Biochemist: Which surface of the target does this binder cover? The target is a DUF6075 family protein from Halalkalibacter alkalisediminis, and the design is a 72-residue minibinder.

Target: MFLSYEHEKAFFSIREEAAGKYKNNKEYMSVAFLMAGNEELKQKMKPYFDMDEGFFKSALMFEKEDFSTSLQVMAKLAVHLFNNNETVDPLDLIGYLDEDNFELALQVIKFRKYGLDQGYTAKDGNMMIR

Starting binder: MTPEERRDLEIVLANLRQVLEKFKAELAEHRALAGQGSPRQRARFRSLASRDEGKIADQELFIRKVEAKLAQ

Here is the predicted structure of the unmutated complex.
């Protein structure tokens, strides 16, 4: 579930920038989902995430950007869900994330499993998350 | 190109090659699993292997683009 109306609106704004073949790709849209939920994370990650060409310059991102400990955990989660090039210990999610970022992390994992069509964006869909 | 731009592209290229090797390992694992188990399990792992093949093709294209930039 999107954390707020603002999160949902930001997600679809980012999704509109993506090439068509990526708009329903859970790997790419999980990164968009995370960026939409945290503005600082978005500002630091977006220059390295190319949704037209379709690749994520994650090693360069970690080389160039100064992440706080909590944002580094979130950035590693994004890369992990995208292509498994990083790993994330669930205890790091529990230990380093505040309430808002922890909820965002839980919801992006759920999003990565079920994708967009699991009722996150339309209550009149054939599927409901209860 | 500046020395810094070259260094950045070298970091990107090394990372793309590392990811390619992960995708190849995943493909090999999924192909092995597609050769055993129930018909449903085999079909699932064939589908996963097909997605791995697509990811590998895309990754190789990314690598060639960066290699071309470094050759200039």
């Amino acid at each position: 579930m999107f954390l707020s109306y603002e999160h949902e609106k930001a997600f679809f704004s980012i999704r509109e920038e993506a090439a068509g073949k990526y708009k329903n790709n859970k790997e790419y849209m999980s990164v968009a989902f995370l960026m939409a939920g945290n503005e600082e994370l978005k500002q630091k990650m977006k220059p390295y995430f190319d949704m037209d060409e379709g690749f994520f310059k994650s090693a360069l991102m970690f080389e160039k950007e100064d992440f706080s400990t909590s944002l580094q955990v979130m950035a590693k989660l994004a890369v992990h869900l995208f292509n498994n090039n990083e790993t994330v210990d669930p205890l790091d999610l529990i230990g380093y994330l505040d309430e808002d970022n922890f909820e965002l992390a839980l919801q992006v994992i759920k999003f990565r499993k079920y994708g967009l069509d699991q009722g996150y964006t339309a209550k009149d869909g054939n599927m409901m998350i209860r | 190109m500046t020395p810094e731009e070259r260094r950045d592209l070298e970091i990107v290229l090394a990372n793309l090659r590392q990811v390619l090797e992960k995708f190849k390992a995943e493909l090999a694992e999924h192909r092995a699993l597609a050769g055993q188990g129930s018909p449903r399990q085999r079909a699932r792992f064939r589908s996963l292997a097909s997605r791995d093949e697509g990811k590998i093709a895309d990754q190789e294209l990314f690598i060639r683009k960066v290699e071309a930039k470094l050759a200039q």

Structural biologist: It covers a short helix and nearby loops. The binder's first helix lies across target A59 and L60, pairs charges with target E63 and K64, and reaches the target's N83 to N85 loop. Its second helix meets the target's E53 to F55 loop. Every structure and binding verdict here comes from computation, with nothing measured.

Biochemist: Each step builds on the running best, initially the starting binder. Is N15->Y an upgrade?

Structural biologist: No, a large predicted downgrade. On the first helix, N15 hydrogen-bonds to target S58 and the backbone of A59. Tyrosine keeps the S58 bond and reaches target N83 and N85, but gives up the backbone bond, which may be a poor trade in this setting.

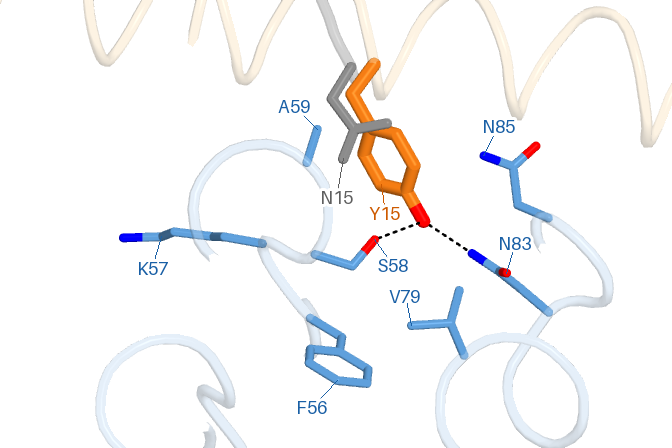
N15->Y, with the old side chain gray, the new one orange, and target residues including S58, A59 and N83 blue. Here and below, any dashes link polar atoms that lie close in one sampled model; the text follows the consensus of the predictions, so the two can differ.

Biochemist: What verdict would you give V12->D/N15->Y/V66->Y?

Structural biologist: Favourable; predicted binding goes up, and this becomes the running best. The binder shifts, and D12 forms a salt bridge with target K57, which valine only rested against. Y15 hydrogen-bonds to target S58, N83 and N85. All three new residues touch target F55, including Y66 on the second helix, where valine had no stable partner. Since Y15 hurt alone, its value seems to depend on its companions, though neither can be singled out.

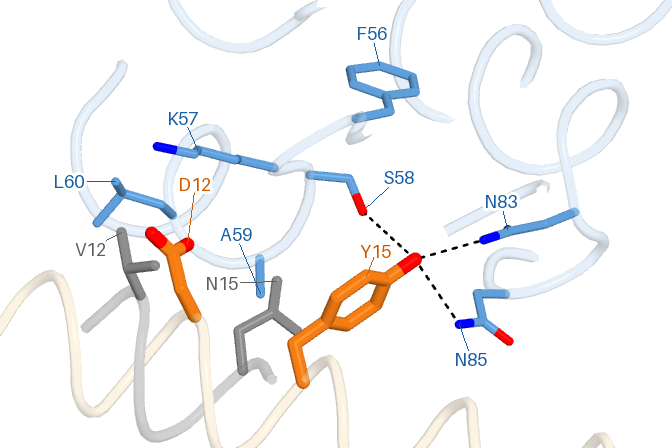
N15->Y and V12->D beside target K57, S58, N83 and N85.

Biochemist: Is D58->M/F62->L/Y66->V likely to make the binder stickier?

Structural biologist: No, it is predicted to be far less sticky. The second helix loses D58's salt bridge to target R130 and F62's contacts with target E53, F55 and R130, while V66 only grazes F55. The binder shifts too, and the blame can't be divided among the substitutions.

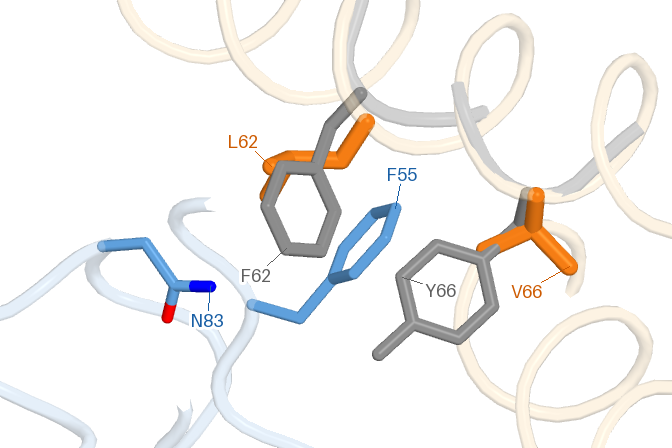
F62->L and Y66->V near target F55 and N83, with the old binder laid onto the new pose.

Biochemist: Can you tell me whether G35->Q damages the interface?

Structural biologist: No damage is expected; binding holds. Neither residue engages the target from this part of the first helix, and G35 stays.

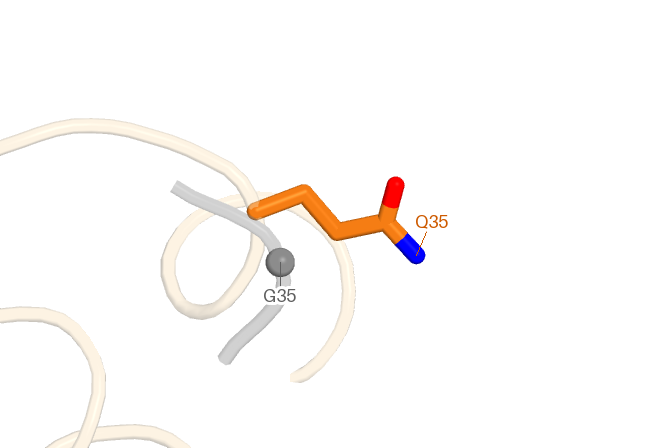
G35->Q, with no target residue close enough to draw.

Biochemist: Suppose someone swapped in E4->M/L16->E/F62->H. Would that be an upgrade?

Structural biologist: No, a steep downgrade in the model. M4 loses the salt bridge to target K64. E16 only brushes target F55, where leucine nestled, and H62 bonds to the target's E53 backbone in a shifted pose. Putting a charge beside an aromatic ring may be costly, but that effect isn't isolated.

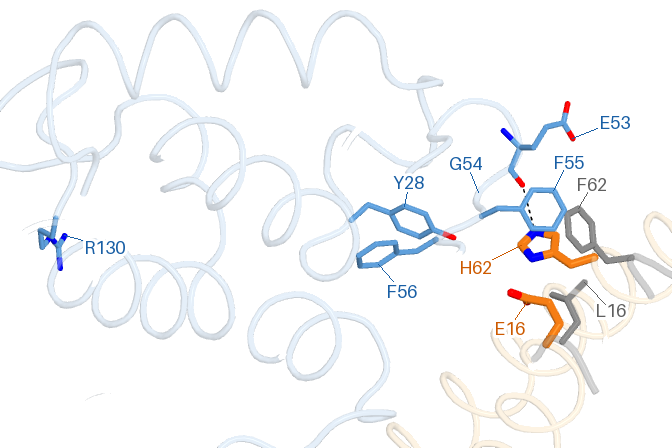
F62->H and L16->E near target E53, F55, F56 and R130.

Biochemist: Is R7->T an upgrade?

Structural biologist: No, more of a sidegrade by prediction. R7, early in the first helix, pairs with target E63 but also sits near the positive target K64. Threonine engages neither, so losing an attraction and a repulsion may cancel out. R7 stays.

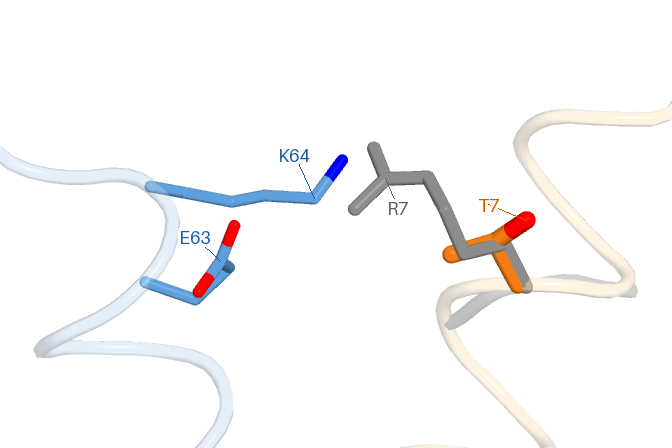
R7->T near target E63 and K64.

Biochemist: What is your verdict on F62->W?

Structural biologist: Unfavourable; computed binding goes down. Tryptophan still lies against target E53 and F55 and adds a bond to the E53 backbone. However, binder positions 58, 59 and 62 all lose contacts with target R130. The larger ring may fit less comfortably between the proteins.

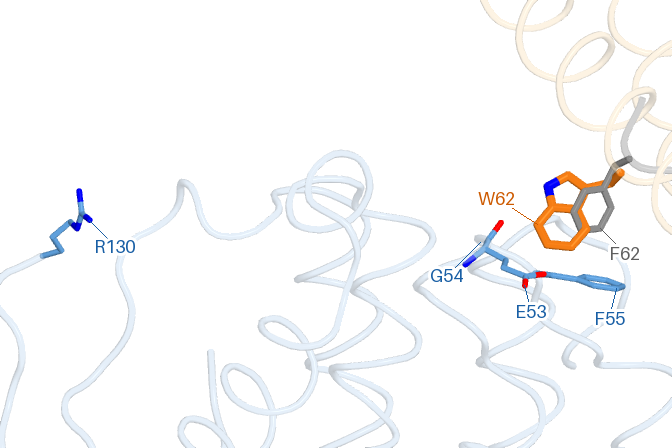
F62->W beside target E53, G54, F55 and R130.

Biochemist: Is F62->L alone likely to make the binder stickier?

Structural biologist: Yes, it is predicted to be stickier, and it joins the running best. Leucine keeps target E53 and F55 while letting go of R130. Some contacts elsewhere disappear, but binder Q18, K22 and F23 gain contacts with the target's asparagine loop. Perhaps the smaller side chain lets the first helix settle there. Its earlier appearance in a losing trio hid this benefit.

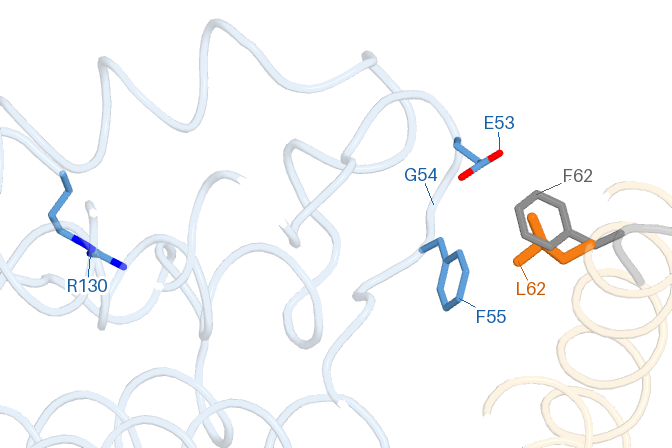
F62->L beside target E53, G54, F55 and R130.

Biochemist: Does D12->T damage the interface?

Structural biologist: Yes, modelled binding suffers badly. Threonine still touches target F55 and K57, but loses L60 and cannot form the K57 salt bridge. Binder Y15, F23 and K55 lose contacts too, suggesting that aspartate helps position the whole binder.

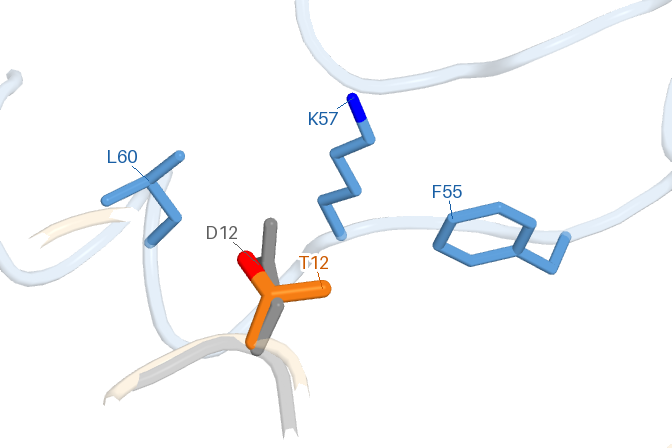
D12->T beside target F55, K57 and L60.

Biochemist: Suppose someone swapped in R7->Y. Would binding improve?

Structural biologist: No, the prediction is more of a wash. R7 has no lasting contact in this running best. Tyrosine leans on target E63 and hydrogen-bonds to it, while binder Q18 loses its bond to target N85. The substitution isn't kept.

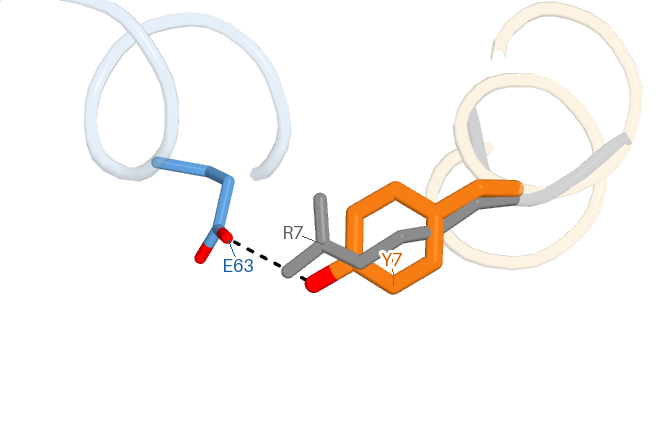
R7->Y beside target E63.

Biochemist: Is D58->H an upgrade?

Structural biologist: Yes, a predicted upgrade, and it is carried forward. With L62 in place, D58 has no steady partner. Histidine hydrogen-bonds to the backbone of target E53 and G54, plausibly fastening the second helix to that loop. Removing a negative charge near E53 may also help.

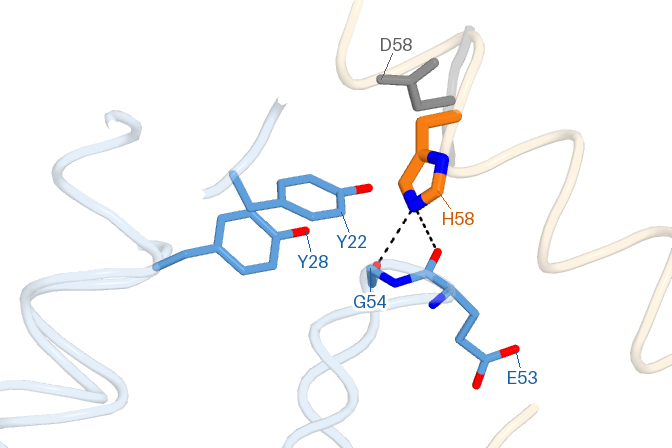
D58->H among target Y22, Y28, E53 and G54.

Biochemist: What verdict does L16->I get?

Structural biologist: Neutral; predicted binding is flat, so L16 stays. Both hydrophobic side chains rest on target F55. Binder D12 loses its salt bridge to target K57 without evident cost, so that bridge alone probably doesn't explain the threonine result at position 12.

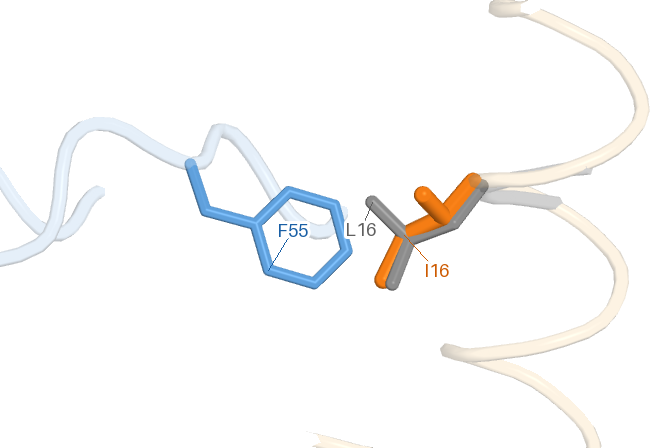
L16->I beside target F55.

Biochemist: Is I11->W/K22->L/K65->A likely to make the binder stickier?

Structural biologist: No, much less sticky in the model, and it sits differently. I11 lies on target A59 and L60, whereas tryptophan meets E63 and K64. L22 loses the lysine's hold on target N84 and N85, and A65 trades a salt bridge with target E53 for contact with F55. Added bulk, lost polar contacts or both could be responsible.

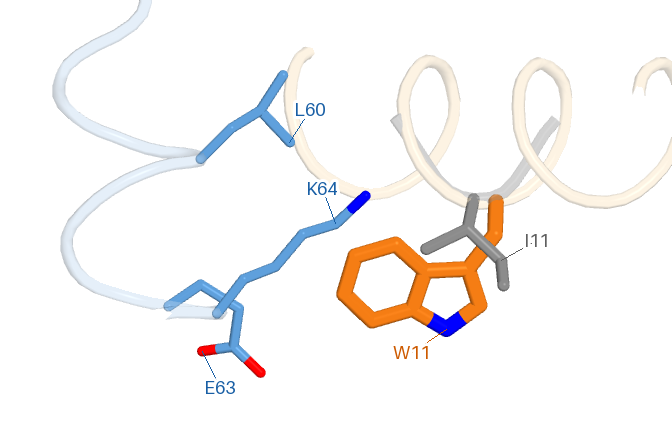
I11->W near target L60, E63 and K64, with the old binder laid onto the new pose.

Biochemist: Can you tell me whether L62->I harms the interface?

Structural biologist: Yes, binding is expected to suffer. Isoleucine touches target E53 and F55 just as leucine does, but binder Y66 loses its hydrogen bonds to target E53 and K57, and binder D12 its salt bridge. Branching closer to the backbone may disturb how these neighbours sit.

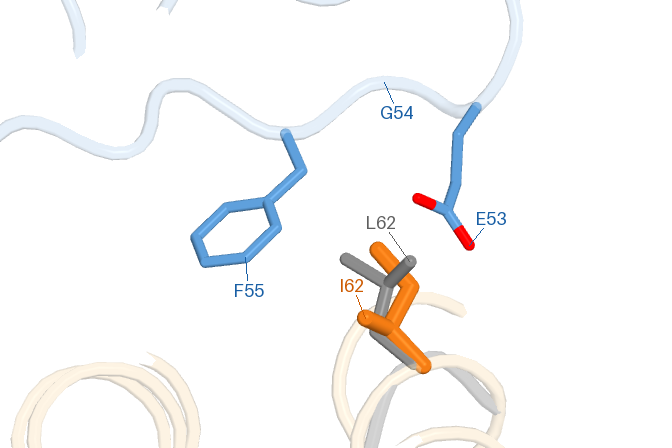
L62->I beside target E53, G54 and F55.

Biochemist: Suppose L16->V went in. Would that be an upgrade?

Structural biologist: No, a wash by prediction, and it isn't kept. Valine still reaches target F55, though the bridge from binder D12 to target K57 again disappears. Position 16 seems less particular about aliphatic shape than position 62.

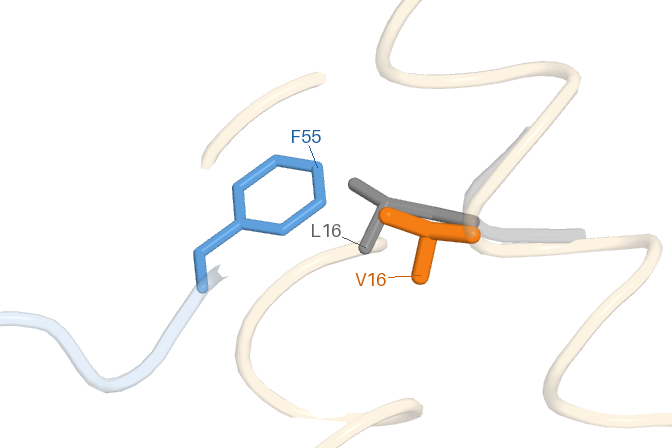
L16->V beside target F55.

Biochemist: Is Y15->R/L16->I/V19->Q an upgrade?

Structural biologist: No, a severe predicted downgrade. The binder can't be placed reliably, so its new contacts are unknown. Beforehand, Y15 spans target F55, S58, A59 and the asparagine loop, which V19 merely skims. Since I16 was tolerated alone, suspicion falls on the other substitutions or the combination.

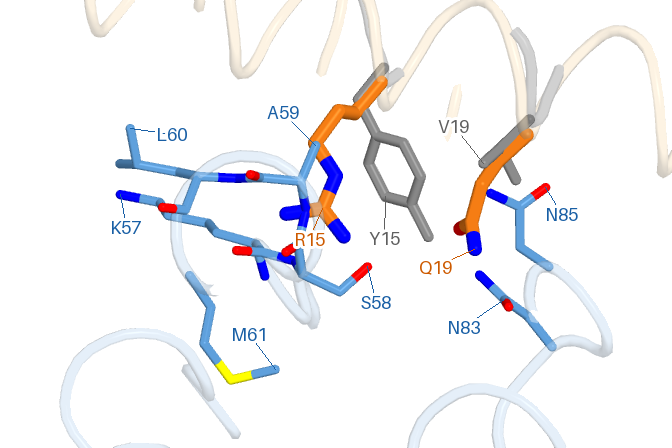
Y15->R and V19->Q near target S58, A59, N83 and N85, with the variant laid onto the earlier design's pose.

Biochemist: What verdict would you give Q18->K/K55->Q/L62->F?

Structural biologist: Unfavourable; modelled binding goes down. Position 18 hardly reaches target N85 either way, while Q55, on the second helix, gives up a salt bridge with target E27. F62 still meets target E53 and F55, but the binder shifts and its H58 loses the bond to the E53 backbone. That fits the earlier preference for leucine without isolating it.

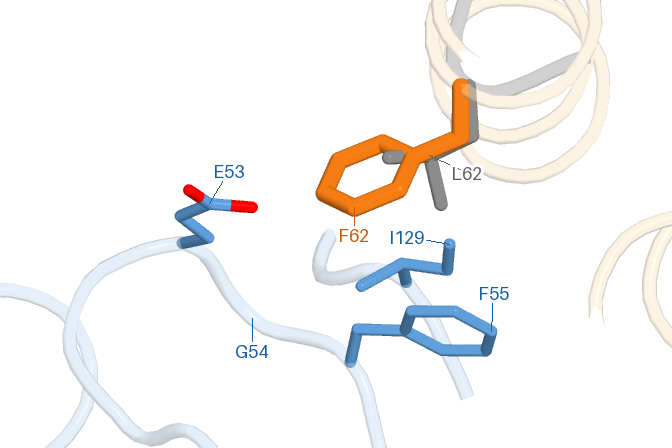
L62->F near target E53, G54, F55 and I129, with the old binder laid onto the new pose.

Biochemist: Is Y15->V likely to make the binder stickier?

Structural biologist: No, it is predicted to be far less sticky. Valine cannot make tyrosine's hydrogen bonds to target S58 and N83, and the ring's contacts with target F55, A59 and N85 vanish. The binder adopts another pose, with V15 against target L60 and E63, suggesting that tyrosine anchors the running best.

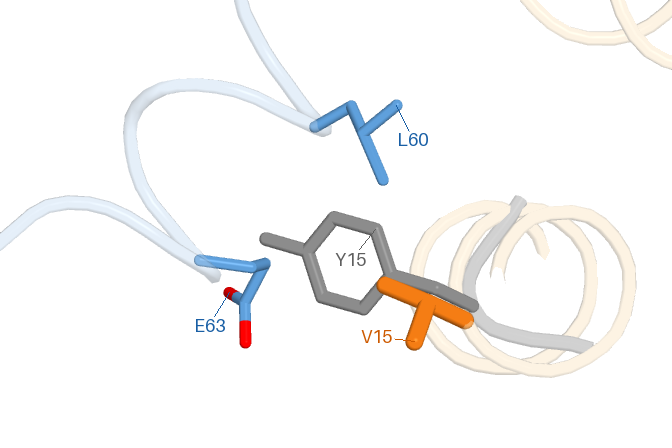
Y15->V near target L60 and E63, with the old binder laid onto the new pose.

Biochemist: Which design comes out best overall?

Structural biologist: The one carrying V12->D/N15->Y/D58->H/F62->L/V66->Y. Its predicted binding is far better than the starting binder's, and its interface is modelled with confidence.

Final binder: MTPEERRDLEIDLAYLRQVLEKFKAELAEHRALAGQGSPRQRARFRSLASRDEGKIAHQELLIRKYEAKLAQ

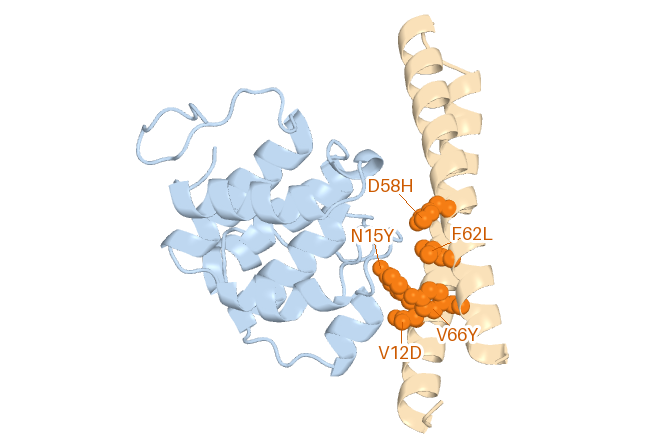
The whole final complex, with the target pale blue, the binder pale orange and the side chains that differ from the start as orange spheres.

Biochemist: So what does this target want from a binder?

Structural biologist: The predictions favour surrounding target F55 from both helices, with polar contacts around that core. On the binder's first helix, that means aspartate at 12 beside target K57, an aliphatic residue at 16, and tyrosine at 15 reaching target S58 and N83. That tyrosine pays off in designs that also carry D12 and Y66. On the second helix, they favour histidine at 58 for the target's loop backbone, leucine at 62, and tyrosine at 66 against target F55, though Y66 is never changed alone.

Binder I11 covers target A59 and L60, while binder E4, K22, K55 and K65 supply outlying polar contacts. They look worth keeping, although the evidence comes from combined substitutions. The changes at binder positions 7 and 35 make little predicted difference. The predictions argue against threonine at 12, valine at 15, and phenylalanine, tryptophan or isoleucine at 62, and less certainly against extra bulk at 11 or a charge at 15 or 16.